# Nanobody variants against a branched-chain amino acid aminotransferase

The target is a branched-chain amino acid aminotransferase from Bacteroidota.

Target sequence: MKRIFVIGAVAFLFACGNSTPKQENTTATDSTATAAVGEQFFGDKITGENAQPIAELKTLMGDKTELPVKLQASVDAVCQKKGCWMDLKTAEGETMRVTFKDYGFFVPKDAAGKEAIVEGVAKIEETSVADLKEYAKDAGKSKEEIEAIKEPKKELVFEASGVILK

Starting nanobody, numbered sequentially along the chain: QLQLVESGGGLVQPGGSLRLSCEASGFTSSSLSMYWYRQAPGKQRELVAFILSSDWTSYADSVKGRFTISRDNAKNTVYLQMNSLRPEDTAIYYCVTLYLTGSYPQLYWGKGTPVTVSS

The two are predicted to dock like this:
Amino acid sequence: MKRIFVIGAVAFLFACGNSTPKQENTTATDSTATAAVGEQFFGDKITGENAQPIAELKTLMGDKTELPVKLQASVDAVCQKKGCWMDLKTAEGETMRVTFKDYGFFVPKDAAGKEAIVEGVAKIEETSVADLKEYAKDAGKSKEEIEAIKEPKKELVFEASGVILK
Amino acid sequence: QLQLVESGGGLVQPGGSLRLSCEASGFTSSSLSMYWYRQAPGKQRELVAFILSSDWTSYADSVKGRFTISRDNAKNTVYLQMNSLRPEDTAIYYCVTLYLTGSYPQLYWGKGTPVTVSS
Repeated sequence: MKRIFVIGAVAFLFACGNSTPKQENTTATDSTATAAVGEQFFGDKITGENAQPIAELKTLMGDKTELPVKLQASVDAVCQKKGCWMDLKTAEGETMRVTFKDYGFFVPKDAAGKEAIVEGVAKIEETSVADLKEYAKDAGKSKEEIEAIKEPKKELVFEASGVILK
Repeated sequence: QLQLVESGGGLVQPGGSLRLSCEASGFTSSSLSMYWYRQAPGKQRELVAFILSSDWTSYADSVKGRFTISRDNAKNTVYLQMNSLRPEDTAIYYCVTLYLTGSYPQLYWGKGTPVTVSS
């Protein structure tokens, strides 16, 4: 969220760095005969069954503001501090920001380039005209640029409860 | 052949309760993510609750604390327990899933079960 940047890095770090008791990713590598070689599991246990290609997400969303879904996509980038977010590549070379439910787990910093399955909720986040103007002011935009902001911004984001990295 | 069948709707007084069921058949997944949508007369369909394959549950603000979604994987059935019903809960309730057939993703909708809350 752009509003988080305005509040400052310290507040953002606290929201990103709440206690991290999730440890499920370490039990899947040696003890299960069904785990594929090289797969890593984070957050809630999920399977690859019925994963939808991320290219179909916008069509499936239609005019909905929320869609629970399991997606398959390539990882474009991961937060280099704690792995508390990642960006998934979409069909047009754009990305979608993924955050993790309750900040209850993280992904490895070296996940970029891997294939991921994520289960969670796709959401349309809306940033109001008022907030967009405040962010532009904070970014040092001119008065004319700020006044030119006339419409809210809608952005597709994702909150994941479980992740598989391949 | 893929089917979602809702049941348990009906007429109930304000403050009453109903339990909706949704039985899934023909799907090859052992644990589907299942959604309840509702559509009131003259309104758009709205997401009411969901349960993911991971058992994560969530609710629309309008029903939090009154509705509970749950499932029985042995029966391929998802439930919506609706308590403290209000006239504004009057709607057709649909069970929904998103399922990938080959490379072709599709929303599957049940026929709907009507719920009427009135005295």

Every structure and effect on binding described here comes from computation rather than experiment.

## 1. F50W

Problem: The starting design is the first reference. Its CDR2 residue Phe50 rests against the target's Pro68 and Val121. What does F50W do?

Solution: The mutation is predicted to be severely damaging. No reliable binding pose emerges, perhaps because the larger indole cannot fit where the phenyl ring sits.

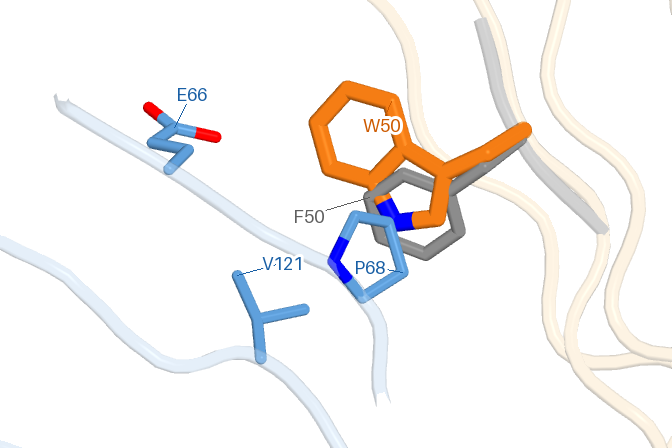
F50W overlaid on the reference pose, with the old side chain gray, the new one orange, and target Glu66, Pro68 and Val121 blue. These views use one predicted model apiece and draw its polar contacts as dashes; some don't hold up in repeat predictions, and the text doesn't count them.

## 2. S58D+Y104K

Problem: Neither Ser58 in CDR2 nor Tyr104 in CDR3 touches the target consistently. Does S58D+Y104K matter?

Solution: The pair is predicted to be advantageous and becomes the reference. Asp58 grazes target Phe5, Lys104 finds no lasting partner, and binder Leu52 gains contact with target Pro68. These contacts neither clearly explain the gain nor single out either mutation.

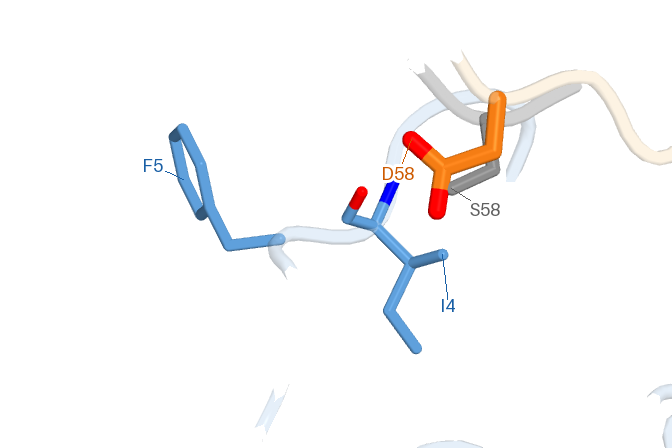
S58D beside target Ile4 and Phe5.

## 3. L52H

Problem: Leu52 in CDR2 lies against target Pro68, Glu119 and Gly120. How does L52H fare?

Solution: Histidine is predicted to be highly damaging, leaving no dependable pose. A flat, polar ring probably cannot reproduce leucine's nonpolar packing.

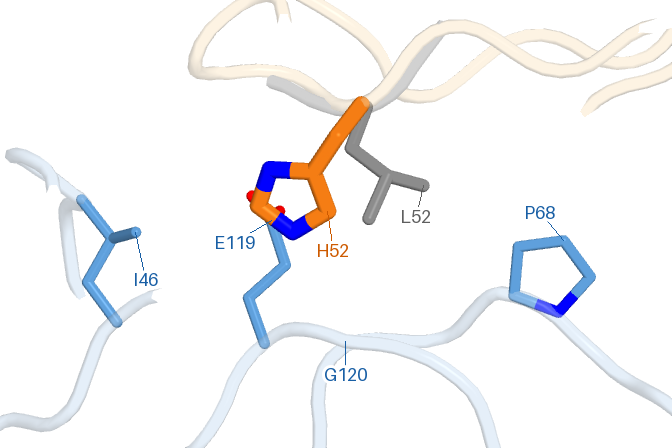
L52H overlaid on the reference pose, with target Ile46, Pro68, Glu119 and Gly120.

## 4. T57F+D58Y

Problem: In CDR2, Thr57 has no regular partner and Asp58 only brushes target Phe5. What follows from T57F+D58Y?

Solution: This variant is predicted to be very damaging. Phe57 finds no stable contact, Tyr58 skims target Glu66, and framework Leu47 loses target Pro68. The rings may disturb nearby packing while adding little themselves.

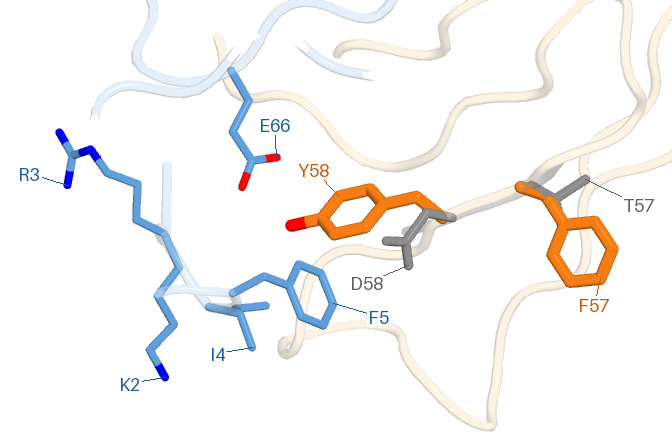
T57F+D58Y near target Arg3, Phe5 and Glu66.

## 5. S29N+P105Y

Problem: Ser29 in CDR1 hydrogen-bonds to target Glu49, while Pro105 in CDR3 meets the target's helical Glu56 and Leu60. What does S29N+P105Y do?

Solution: Together they are predicted to be severely damaging, and the nanobody cannot be placed reliably. Replacing compact, rigid proline may reshape CDR3 or crowd the helix, though neither mutation is isolated.

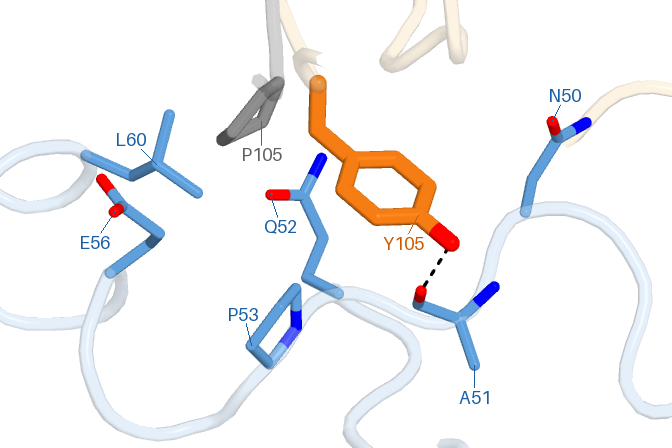
P105Y beside target Gln52, Glu56 and Leu60.

## 6. Y59W

Problem: Tyr59 in CDR2 makes no sustained target contact. What is the effect of Y59W?

Solution: It is predicted to be damaging. Trp59 also lacks a steady partner, so the contacts leave this result unexplained.

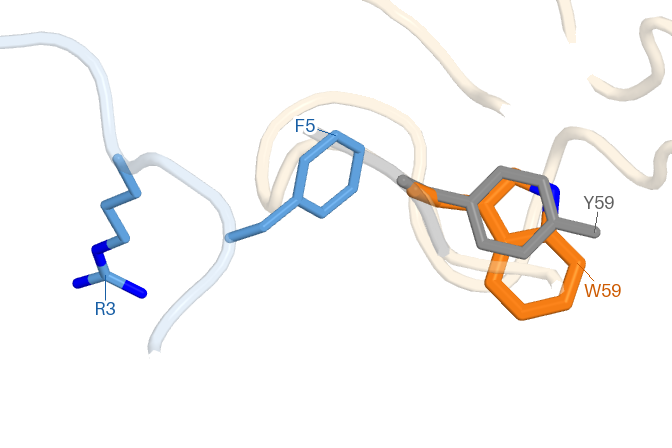
Y59W with target Arg3 and Phe5.

## 7. L107F

Problem: Leu107 in CDR3 has no consistent partner on the target. How does L107F compare?

Solution: Phenylalanine is predicted to be advantageous, and this variant becomes the reference. Phe107 settles against target Leu60 and Leu67. Its ring probably reaches a nonpolar patch between helix and strand that the shorter leucine cannot cover.

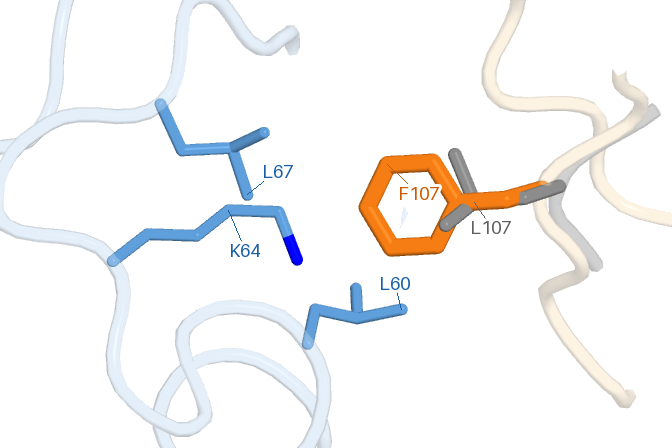
L107F with target Leu60, Lys64 and Leu67.

## 8. L100D+F107L

Problem: In CDR3, Leu100 touches target Pro53 and hydrogen-bonds through its backbone to target Asn50, while Phe107 covers target Leu60 and Leu67. What happens with L100D+F107L?

Solution: The combination is predicted to be strongly damaging. Asp100 keeps the backbone bond but loses Pro53, and Leu107 only skims its patch. Undoing L107F likely explains part of the loss, and a charge beside nonpolar Pro53 may add to it.

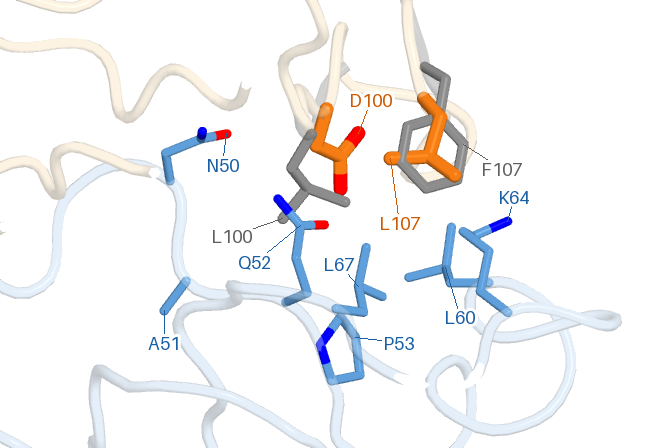
L100D+F107L with target Asn50, Pro53, Leu60 and Leu67.

## 9. S29F

Problem: Binder Ser29 hydrogen-bonds to target Glu49. What does S29F do?

Solution: The mutation is predicted to be tolerated, with little change, so the reference stays. Phe29 has no lasting contact, and binder Ser30 also loses its bonds to Glu49. New packing may compensate: binder Ser31 meets Glu49, and Phe107 reaches target Lys64.

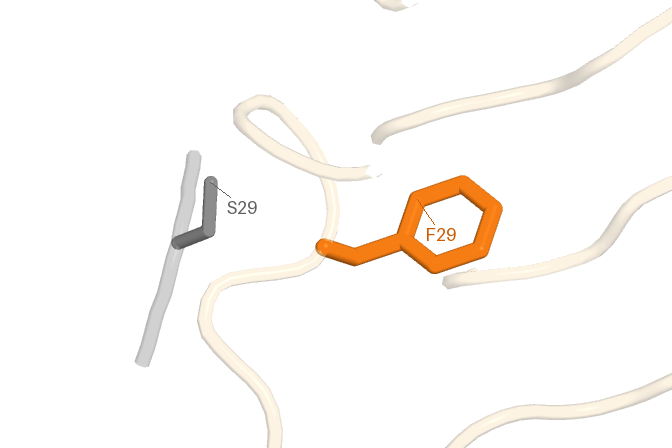
S29F with the reference overlaid on the new pose and no target residue near enough to draw.

## 10. S31G

Problem: Ser31 in CDR1 lightly touches target Glu49. Does removing its side chain with S31G matter?

Solution: Glycine is predicted to be neutral and is not carried forward. It grazes target Glu49 and Lys70, suggesting that the serine side chain contributes little.

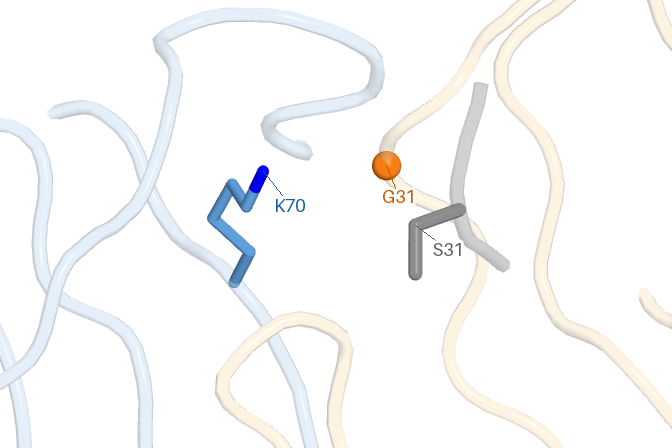
S31G near target Lys70.

## 11. S29F+L100R

Problem: Binder Ser29 bonds to target Glu49, and Leu100 engages target Asn50 and Pro53. How does S29F+L100R fare?

Solution: Predicted to be tolerated without a clear gain, the pair leaves the reference unchanged. Arg100 keeps leucine's contacts and adds a hydrogen bond to target Ala51's backbone, while binder positions 29 and 30 lose their bonds to Glu49. Arginine's long hydrocarbon stem probably substitutes for leucine against Pro53, as short aspartate cannot.

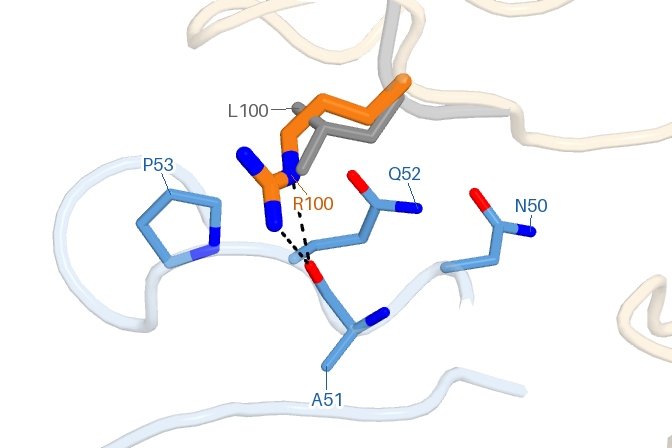
L100R with target Asn50, Ala51 and Pro53.

## 12. L98Y+Y99T

Problem: In CDR3, Leu98 sits against target Gln52 and Leu60. Its backbone bonds to target Asn50, which binder Tyr99 also touches. What results from L98Y+Y99T?

Solution: The variant is predicted to be severely damaging and has no trustworthy pose. Tyrosine may be too bulky at position 98, although Thr99 could also contribute.

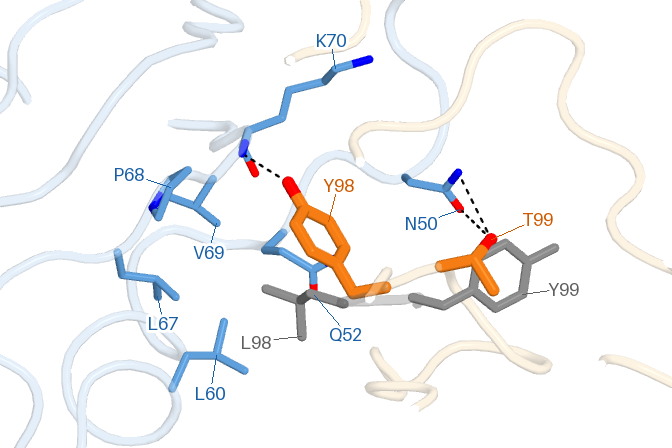
L98Y+Y99T with target Asn50, Gln52, Leu60 and Val69.

## 13. S33I

Problem: In the reference, CDR1 residue Ser33 makes only glancing contact with target Glu119. What does S33I do?

Solution: Isoleucine is predicted to be advantageous and joins the reference. It nestles against target Pro68, Val69, Lys70 and Glu119, while binder Tyr35 gains target Leu67. Filling space over these strands apparently outweighs losing some of binder Leu52's packing and Ser54's side-chain bond to target Glu119.

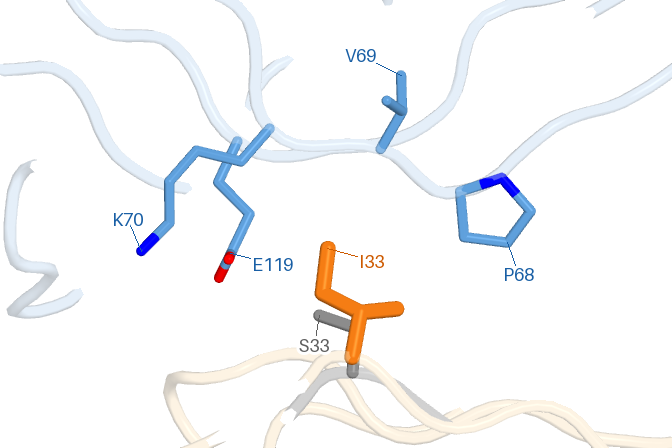
S33I with target Pro68, Val69, Lys70 and Glu119.

## 14. I33K

Problem: Binder Ile33 touches target Pro68, Val69, Lys70 and the acidic Glu119. How does I33K fare?

Solution: Lysine is predicted to be highly damaging, and no convincing pose remains. Although it could in principle pair with Glu119, it would probably bury a positive charge near Lys70 and sacrifice isoleucine's fit.

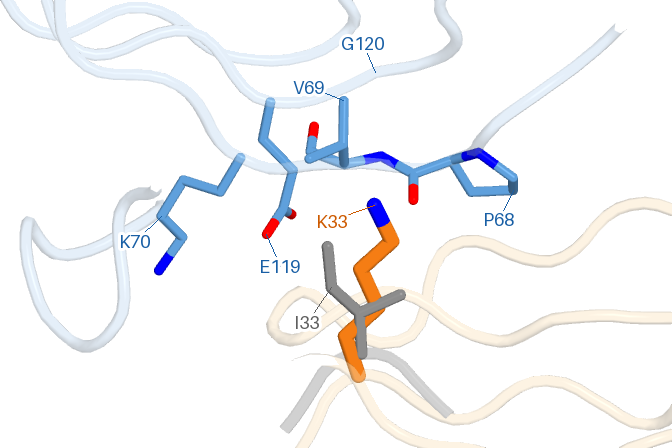
I33K overlaid on the reference pose, with target Pro68, Lys70 and Glu119.

## 15. L98S

Problem: Binder Leu98 contacts target Gln52 and Leu60, with a backbone bond to Asn50. What follows from L98S?

Solution: This change is predicted to be very damaging. Ser98 hydrogen-bonds to Gln52 but loses both the packing and the backbone bond. A small polar group apparently cannot replace the leucine that seats this loop.

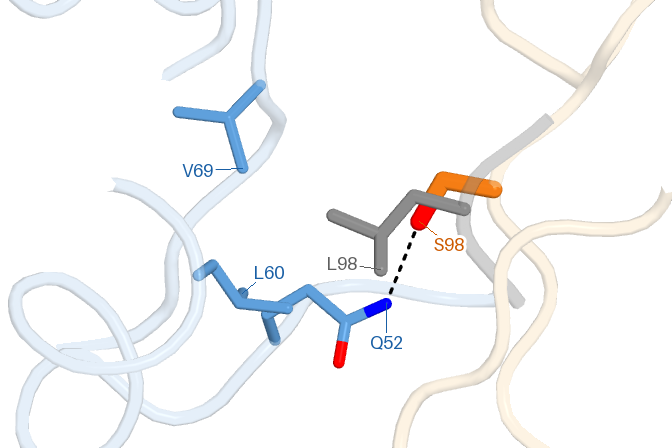
L98S with target Gln52, Leu60 and Val69.

## 16. Y99K

Problem: Binder Tyr99 leans on target Asn50. What is the effect of Y99K?

Solution: Lysine is predicted to be tolerated, roughly matching the reference without replacing it. Lys99 merely brushes target Asn50 and Gln52, while binder Leu32 gains Asn50 and Ser31 replaces Ser30 in bonding to target Glu49. These adjustments may make the ring dispensable.

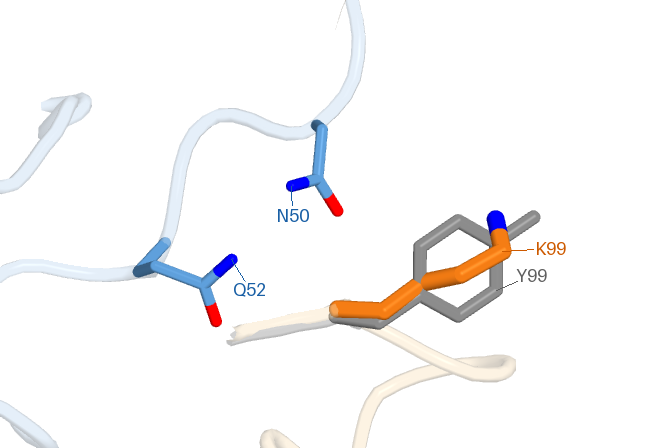
Y99K beside target Asn50 and Gln52.

## 17. L32Y+P105L

Problem: Leu32 in CDR1 grazes target Asn50, and binder Pro105 rests on target Glu56 and Leu60. What does L32Y+P105L do?

Solution: The pair is predicted to be strongly damaging. Tyr32 presses against Asn50, and Leu105 trades Glu56 for target Gln52. Binder Ser30 and Tyr35 lose target Glu49 and Leu67, respectively. The larger side chains may shift the loops, but their separate effects are unknown.

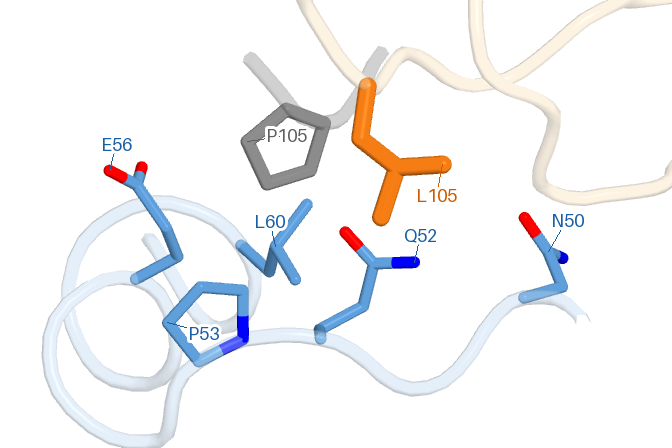
P105L with target Gln52, Glu56 and Leu60.

## What this target wants from a binder

The best design is variant 13, carrying S33I+S58D+Y104K+L107F. Its interface is modelled with confidence, and it is predicted to bind far better than the start.

Final sequence: QLQLVESGGGLVQPGGSLRLSCEASGFTSSSLIMYWYRQAPGKQRELVAFILSSDWTDYADSVKGRFTISRDNAKNTVYLQMNSLRPEDTAIYYCVTLYLTGSKPQFYWGKGTPVTVSS

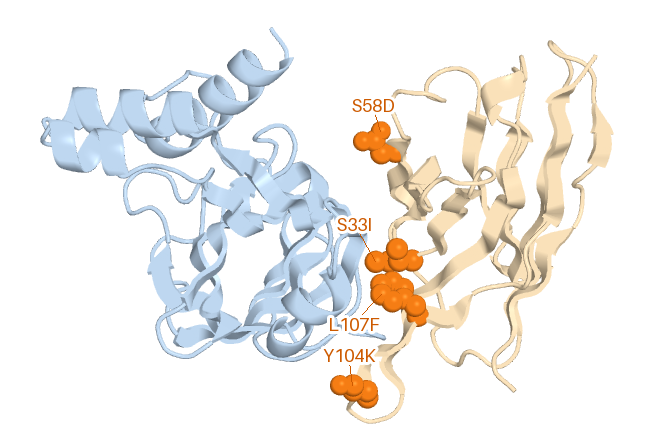
The final complex, with the target pale blue, the binder pale orange and side chains that differ from the start as orange spheres.

The predictions favor well-fitted nonpolar side chains in two areas. Binder Ile33, Tyr35, Leu47, Phe50 and Leu52 cover the target strands around Pro68, Glu119 and Val121. Binder Leu98, Pro105 and Phe107 surround the target's helical Leu60. Isoleucine at 33 and phenylalanine at 107 each bring a predicted gain of their own.

Hydrogen bonds complete the modelled interface, linking binder Ser53 and Ser54 to target Glu119, and the backbone at binder positions 98 and 100 to target Asn50. Position 100 appears to suit a side chain long enough to reach target Pro53. Binder positions 29, 31 and 99 accept some change, while Asp58 and Lys104 are supported only as a pair.

The predictions disfavor lysine at 33, histidine at 52, serine at 98 and tryptophan at 50 or 59, along with the paired mutations that add bulk at 57 and 58, at 98 or at 105.